Designing a helical minibinder against MraZ

A phenylalanine in a loop of MraZ, a transcriptional regulator from Mycoplasmatota, marked the site studied here. Around it lay a nonpolar patch bordered by charged side chains. The structures were computed and every statement about binding was inferred from them, with nothing measured.

Target sequence: MYGQHTRSVDDKNRVALPAVYKENLGSSFFITLGFDNNFELRSVENFRLYTQKLQSKSQFNSKVRHLTRIIMSNAVEVNLDKQGRISLPKFVIDKLSIQKEVVFVGTGSIIELWSKEAFVAFENNFQDGDLAALAEEISNMKDNE

Starting binder, 64 residues: SEVARLSAQIFMTKHKMLFLEIMMDDLLEQGAAGSEKEYQFYAREYQRAKRKLKRLKRKRKKAQ

This is the structural model for those sequences.
Amino acid sequence: MYGQHTRSVDDKNRVALPAVYKENLGSSFFITLGFDNNFELRSVENFRLYTQKLQSKSQFNSKVRHLTRIIMSNAVEVNLDKQGRISLPKFVIDKLSIQKEVVFVGTGSIIELWSKEAFVAFENNFQDGDLAALAEEISNMKDNE
Amino acid sequence: SEVARLSAQIFMTKHKMLFLEIMMDDLLEQGAAGSEKEYQFYAREYQRAKRKLKRLKRKRKKAQ
């Protein structure tokens, strides 16, 4: 899943899912907490694999229990309505400080959900010189054998 | 509010730091089998998040 798509949030806190993503996400999918001042949209299958990976870690580790609690307690399943819209949960709106617009960003297997303001701030920081440094760090990483 | 906005960003930054700690702990547990460059990448990301967290906490204190 690729590209970025800006959408307006209506007065009932609904937003149209970009039609290009509907086939891969399905009519029911998860909104989960992201790592970069965003949330993530995950198909039911992708979310199952994601949580299975978490649950395979030792639950006697308090860091693992804490991360699992944060991810699971901030995950919600949403449905497309007949007009292809989702109702944004209030806690998502509050945590992202969503005003009028959101940005959907395809990153391959998942979609990121940003407030417009947070996405613009992210782009501005990235354009201030981090892209070349990040690309160099990634290119210097070696595959695990 | 500005305080609420900054508090949400602080929460998400701490969440990222916790994830990175777990990733680094996993690589250390692998010992010599773990990737040194992968560990250094996570460690750099952790330090960036830590600096961001300090900045956000300062901004929230100023806004209170």

The binder's first helix laid Phe11, Met12, His15, Leu18, Phe19 and Ile22 along a target surface formed by that phenylalanine, Phe35, with Leu33, Val64, Leu67 and Ile70. Its Lys16 formed a salt bridge with target Asp36, Glu21 and Asp25 with target Lys63, and Asp26 with target Lys57. The second helix met the target's C-terminal region around Glu137 and Met141. All mutations below were in the binder, and each design was compared with the parent, the best design up to that point.

His15→Pro + Lys37→Arg left predicted binding about the same. In the first helix, His15 had touched target Leu33, Phe35, Ile70 and Ile71, whereas the smaller proline reached only Phe35 and Ile70. Arginine, in the second helix, lay against target Asn140 as lysine had. The histidine's wider reach seemed dispensable, but the parent was retained.

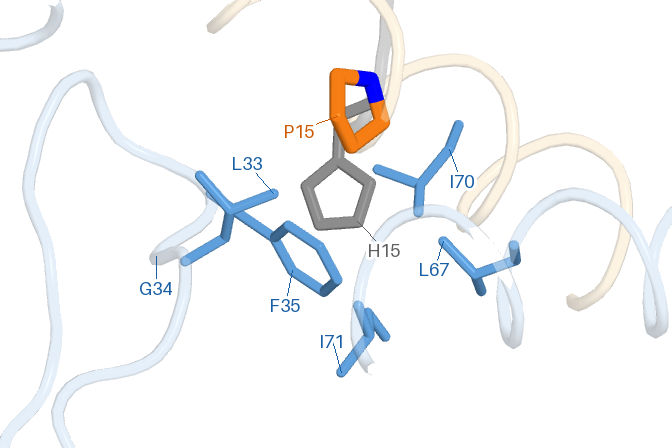
His15→Pro near target Leu33, Phe35 and Ile70, with the old side chain gray, the new one orange and target residues blue. In every panel, a dashed line is a polar contact in that particular model; the discussion ignores those that don't recur across predictions.

Phe11→Glu + Lys16→Asn + Glu21→Gln + Glu38→Lys made predicted binding far weaker, and the binder could not be placed reliably. Phe11 had rested on target Leu33 and Ile70, a poor setting for a carboxylate. The neutral amides at 16 and 21 could not renew the salt bridges to target Asp36 and Lys63, and the charge at 38, beside target Met141, was reversed. No single mutation could be blamed.

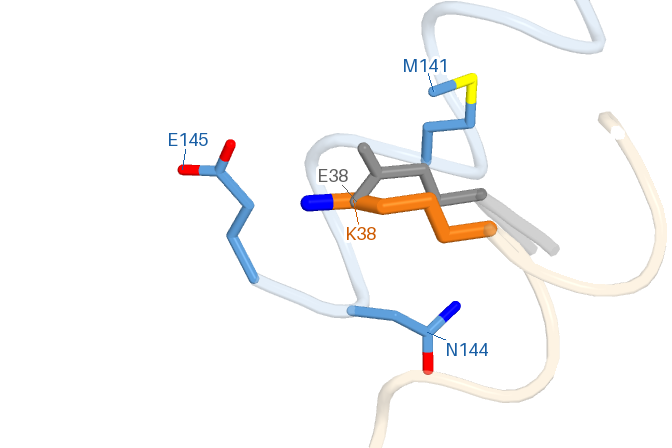
Glu38→Lys beside target Met141, Asn144 and Glu145.

With Asp25→Glu + Asp26→Met, predicted binding was weaker. Toward the end of the first helix, Glu25 preserved the salt bridge to target Lys63, but uncharged Met26 only grazed target Lys57. Binder Ile22 also lost touch with that lysine, and His15 with target Ile71. The lost charge pair may have contributed, as may the loosened packing.

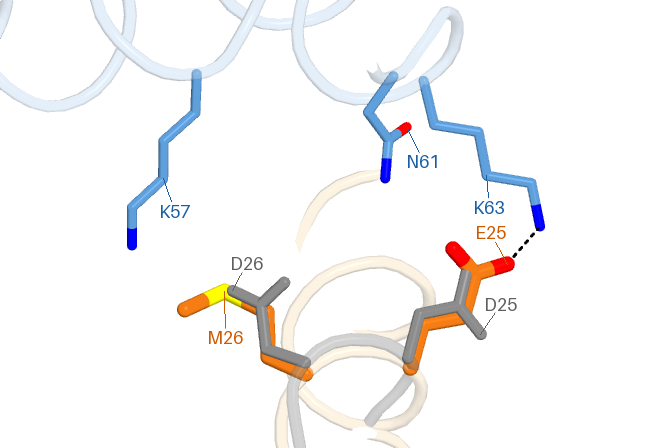
Asp25→Glu + Asp26→Met with target Lys57, Asn61 and Lys63.

His15→Asn + Asp26→Glu gave essentially unchanged predicted binding. Asparagine, like proline, kept target Phe35 and Ile70 while giving up Leu33 and Ile71. Glutamate maintained the salt bridge to target Lys57, so an acid of either length could reach it. The starting design remained the parent.

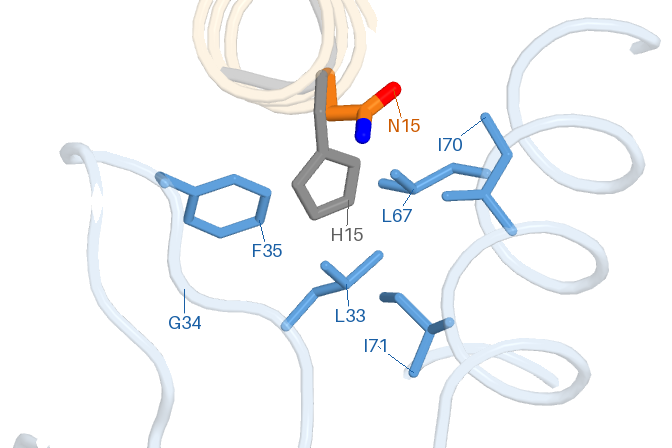
His15→Asn among target Leu33, Phe35, Ile70 and Ile71.

For Ala8→Tyr + His15→Pro + Lys37→Arg + Glu38→Lys, predicted binding was stronger. Early in the first helix, Ala8 had touched only target Lys95; the much larger tyrosine covered Asp94 too, and binder Phe11 now also met Lys95. An aromatic ring can lie well along a lysine's carbon chain. Lys38 exchanged target Met141 for Glu145, a suitable neighbor for a positive charge, although no salt bridge was seen. Pro15 sat against target Leu33 and Phe35, and Arg37 stayed by Asn140. Since those last mutations had made little difference as a pair, Tyr8, Lys38 or both probably supplied the gain. This design became the parent, with all four mutations carried forward.

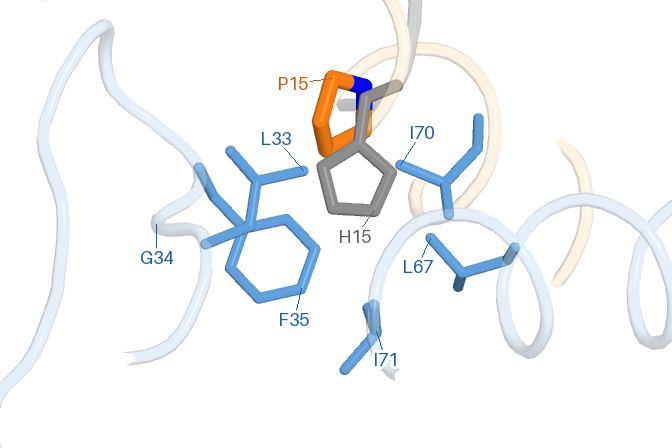
His15→Pro with target Leu33, Phe35, Leu67 and Ile70.

Glu21→Leu + Asp25→Ile + Tyr42→Phe + Arg44→Asn weakened predicted binding greatly, leaving no dependable model of the complex. Glu21 had leaned on target Lys63 and Asp25 had paired with its charge, which nonpolar replacements could not do. In the second helix, asparagine removed the charge that had paired with target Glu137, while Tyr42 had made no consistent contact. Lost charge complementarity on both helices was a plausible cause.

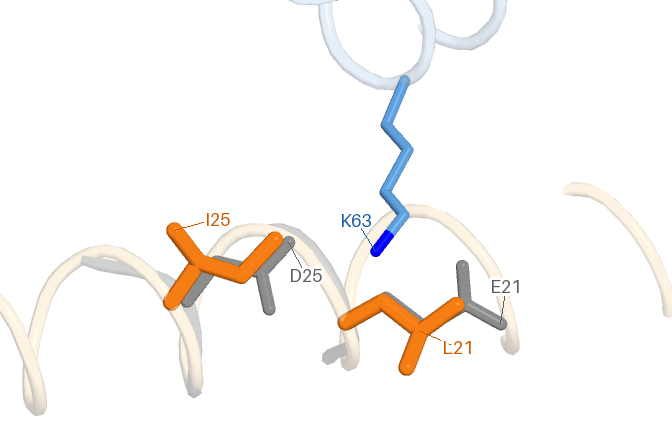
Asp25→Ile + Glu21→Leu near target Lys63, with the variant laid onto the parent's pose.

Predicted binding was also far weaker with Met12→Glu + Lys14→Arg, and the binder's position became uncertain. In the parent, Met12 nestled among target Leu33, Asn37, Phe39 and Lys95, whereas Lys14 merely brushed Ile70. Burying a charge costs it the surrounding water, so Glu12 was a likelier culprit than the conservative change at 14.

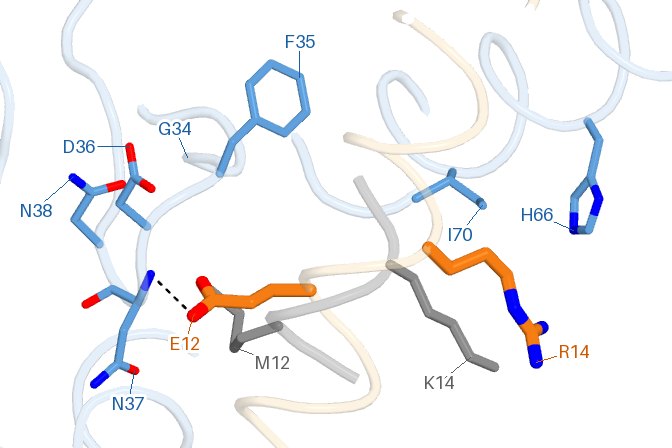
Met12→Glu + Lys14→Arg near target Phe35, Asp36, Asn37 and Ile70.

Ala replaced a leucine in the next design, Tyr8→Phe + Met12→Gln + Lys16→Tyr + Leu18→Ala, whose predicted binding was much weaker. Phe8 left target Asp94 and settled among Leu33, Asn37, Phe39, Lys95 and Leu96, largely the methionine's former neighbors. Gln12 made hydrogen bonds to the target backbone at Gly34, Asn37 and Asn38. Tyr16 kept target Phe35 but lost the salt bridge to Asp36, and Ala18 was too short to keep the leucine's hold on target His66 and Leu67. The new contacts apparently did not repay the losses.

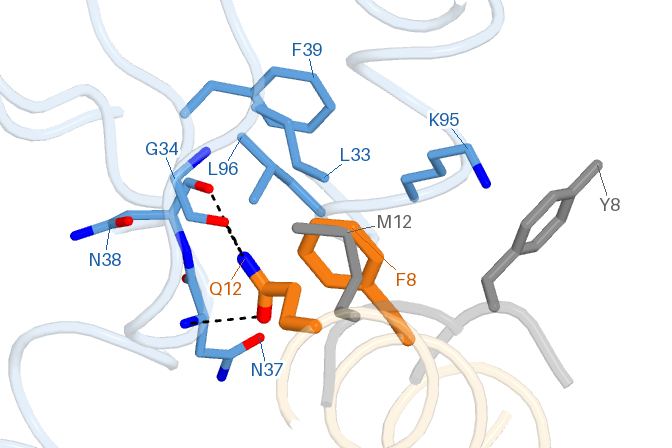
Met12→Gln + Tyr8→Phe with target Leu33, Gly34, Asn37, Phe39 and Lys95.

Phe11→Ile + Phe19→Tyr + Arg37→Leu + Lys52→Asn produced a large drop in predicted binding. The phenyl ring at 11 had spanned target Leu33, Ile70 and Lys95, but isoleucine made no lasting contact. Tyr19 kept target Phe35 and added Leu67, Leu37 still met Asn140, and Asn52 gave up a faint contact with target Asn37. The clearest loss was at 11, suggesting that reach mattered there as well as nonpolar character.

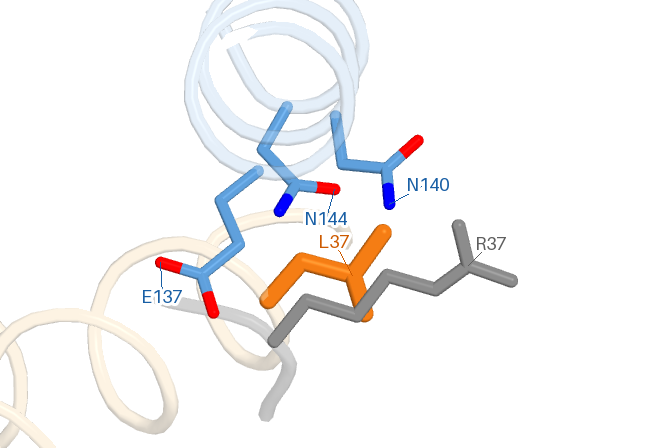
Arg37→Leu near target Glu137, Asn140 and Asn144.

Phe11→Ile + Pro15→Phe + Lys16→Ile + Phe41→Trp left predicted binding far weaker, with no trustworthy placement of the binder. It again removed the ring at 11, as well as the charge facing target Asp36. A bulky ring replaced the compact proline beside target Leu33 and Phe35 and may have crowded them. Phe41 had only skimmed target Leu134 and Glu137, and the effect of enlarging it was unknown.

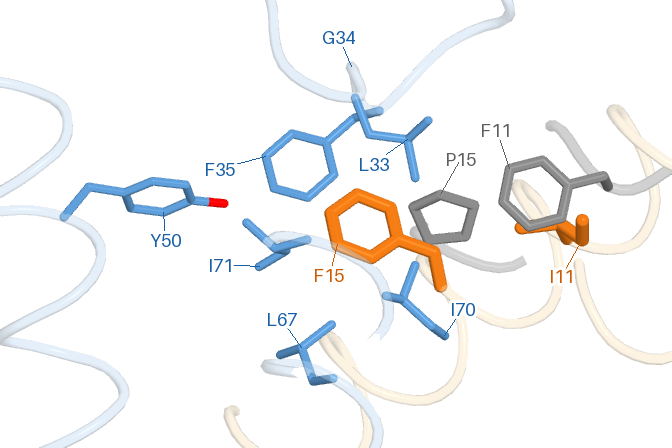
Pro15→Phe + Phe11→Ile with target Leu33, Phe35, Leu67 and Ile70.

Gln30→Glu + Ala32→Ser made no appreciable difference to predicted binding, and neither mutation was kept. These positions, at the end of the first helix and in the following loop, had no regular target contact before or after. The salt bridge from binder Asp26 to target Lys57 disappeared, which suggested that it was not essential by itself.

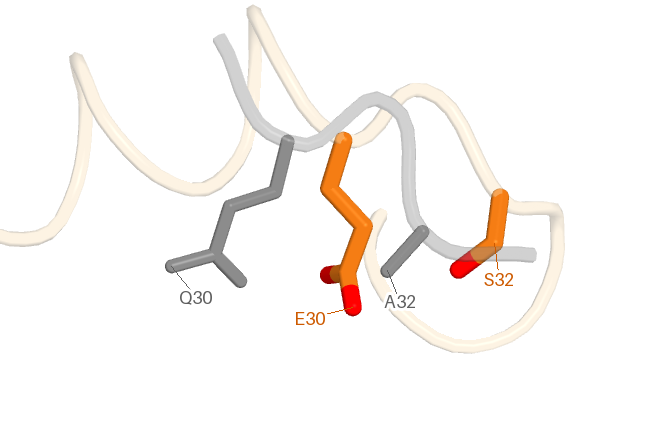
Gln30→Glu + Ala32→Ser, with no target residue close enough to be drawn.

Pro15→Thr + Lys38→Arg + Lys52→Arg + Lys54→Asn weakened predicted binding. Threonine kept target Phe35 but traded Leu33 for Ile70. Arg38 formed a salt bridge with target Glu145, Arg52 stayed at the fringe of target Asn37, and position 54 remained off the interface. Meanwhile binder Tyr8 lost target Asp94, Phe11 lost Lys95 and Met12 lost Phe39. This shift along the first helix may have outweighed the new charge pair.

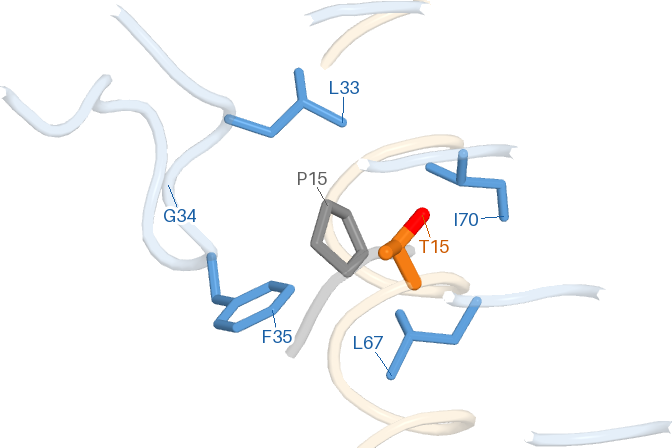
Pro15→Thr beside target Leu33, Phe35 and Ile70.

With Leu18→Gln + Phe41→Glu, predicted binding fell sharply and no reliable pose emerged. Leu18 had fitted against target His66 and Leu67, where a polar amide would be expected to fit less well. Glu41 put an acid where the ring had lightly touched target Leu134 and Glu137, inviting repulsion from the latter. Either change could have been responsible.

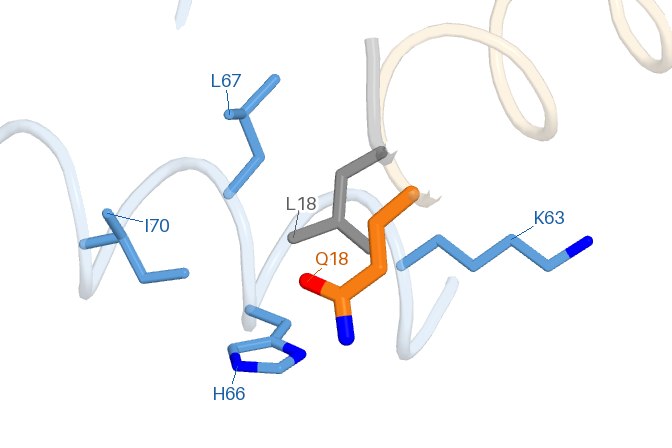
Leu18→Gln near target Lys63, His66 and Leu67, with the variant laid onto the parent's pose.

Met12→Leu + Pro15→Leu gave weaker predicted binding. Leu12 made only glancing contact with target Leu33, Gly34 and Phe35, perhaps because its branched chain could not reach where flexible methionine had. Leu15 touched target Phe35, Leu67 and Ile70 but left Leu33. As in the threonine design, binder Tyr8 lost target Asp94 and Phe11 lost Lys95. Keeping both positions nonpolar was not sufficient, so shape probably mattered too.

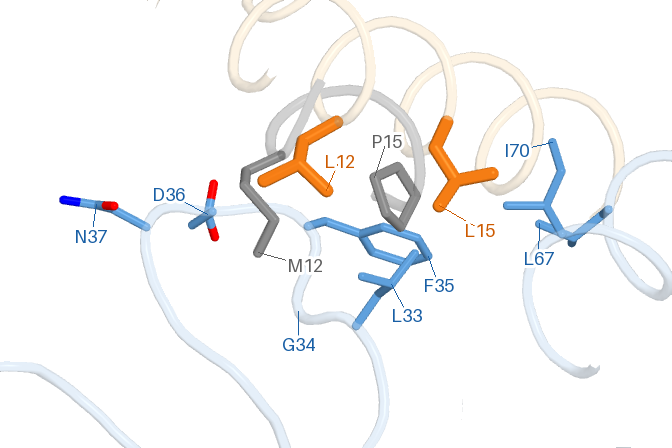
Met12→Leu + Pro15→Leu with target Leu33, Gly34, Phe35 and Leu67.

Asp26→Glu + Lys52→Arg strengthened predicted binding, and this design became the parent. Glutamate paired with target Lys57 as aspartate had, and arginine, like lysine, only grazed target Asn37. The contacts did not explain the gain. Glutamate generally suits a helix better than aspartate, but each mutation had appeared earlier in a design that did not improve, so neither could take the credit alone.

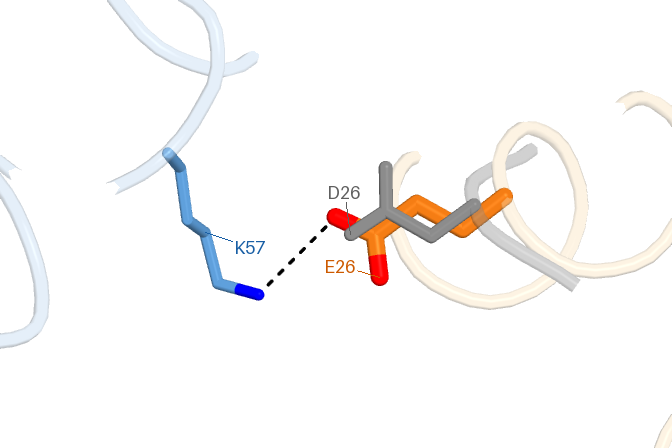
Asp26→Glu facing target Lys57.

After Leu20→Asp + Gln30→Glu, predicted binding was much the same, and the parent was kept. Neither first-helix position engaged the target before or after, which probably explained why the added charges were tolerated. Binder Lys16 lost its salt bridge to target Asp36 without evident cost.

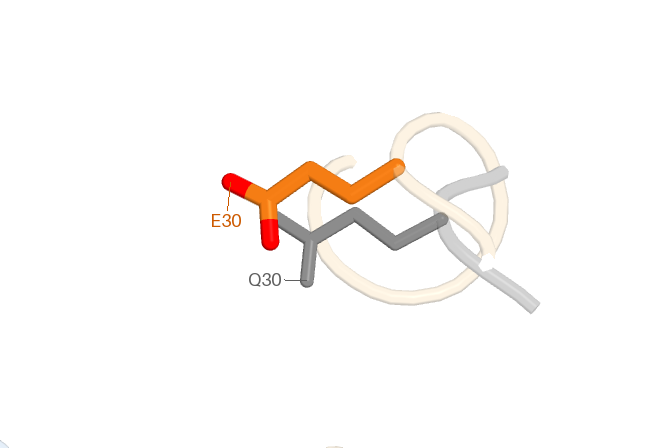
Gln30→Glu, with no target residue near enough to be shown.

The best design overall carried Ala8→Tyr + His15→Pro + Asp26→Glu + Lys37→Arg + Glu38→Lys + Lys52→Arg. Its interface was modelled with confidence, and its predicted binding was far stronger than at the start.

Final binder: SEVARLSYQIFMTKPKMLFLEIMMDELLEQGAAGSERKYQFYAREYQRAKRRLKRLKRKRKKAQ

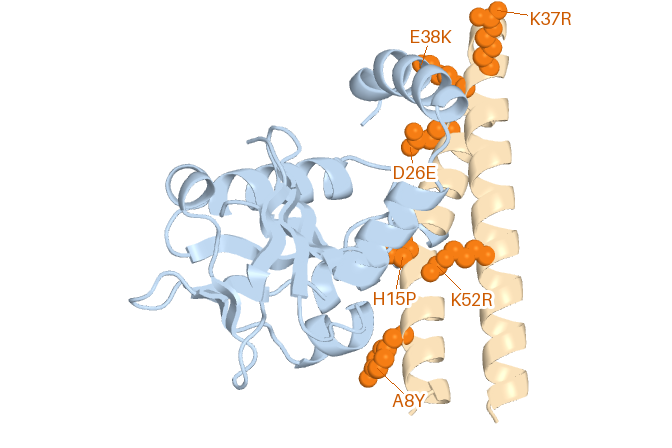
The final complex, with the target pale blue, the binder pale orange and side chains that differ from the start as orange spheres.

The predictions favored a first helix with a well-fitted nonpolar face, although every design combined mutations and single-position preferences remained inferences. That face had tyrosine at 8 over target Asp94 and Lys95, phenylalanine at 11 across Leu33 and Ile70, and flexible methionine at 12 reaching Phe39. A compact residue at 15, proline in the best design, joined Phe19 against target Phe35, while Leu18 and Ile22 covered Leu67 and its neighbors. At the edges, the best design kept acids at 21, 25 and 26 facing target Lys63 and Lys57, and lysine at 16 facing Asp36. Its second helix contributed aromatic rings at 41 and 42 against target Met141.

The predictions argued against charged or polar replacements at 11, 12, 18 and 41, shorter side chains at 11, 12 and 18, bulk at 15, and removing several edge charges together. Single salt bridges could lapse with little predicted cost, but new polar contacts did not rescue designs whose nonpolar face had been disturbed.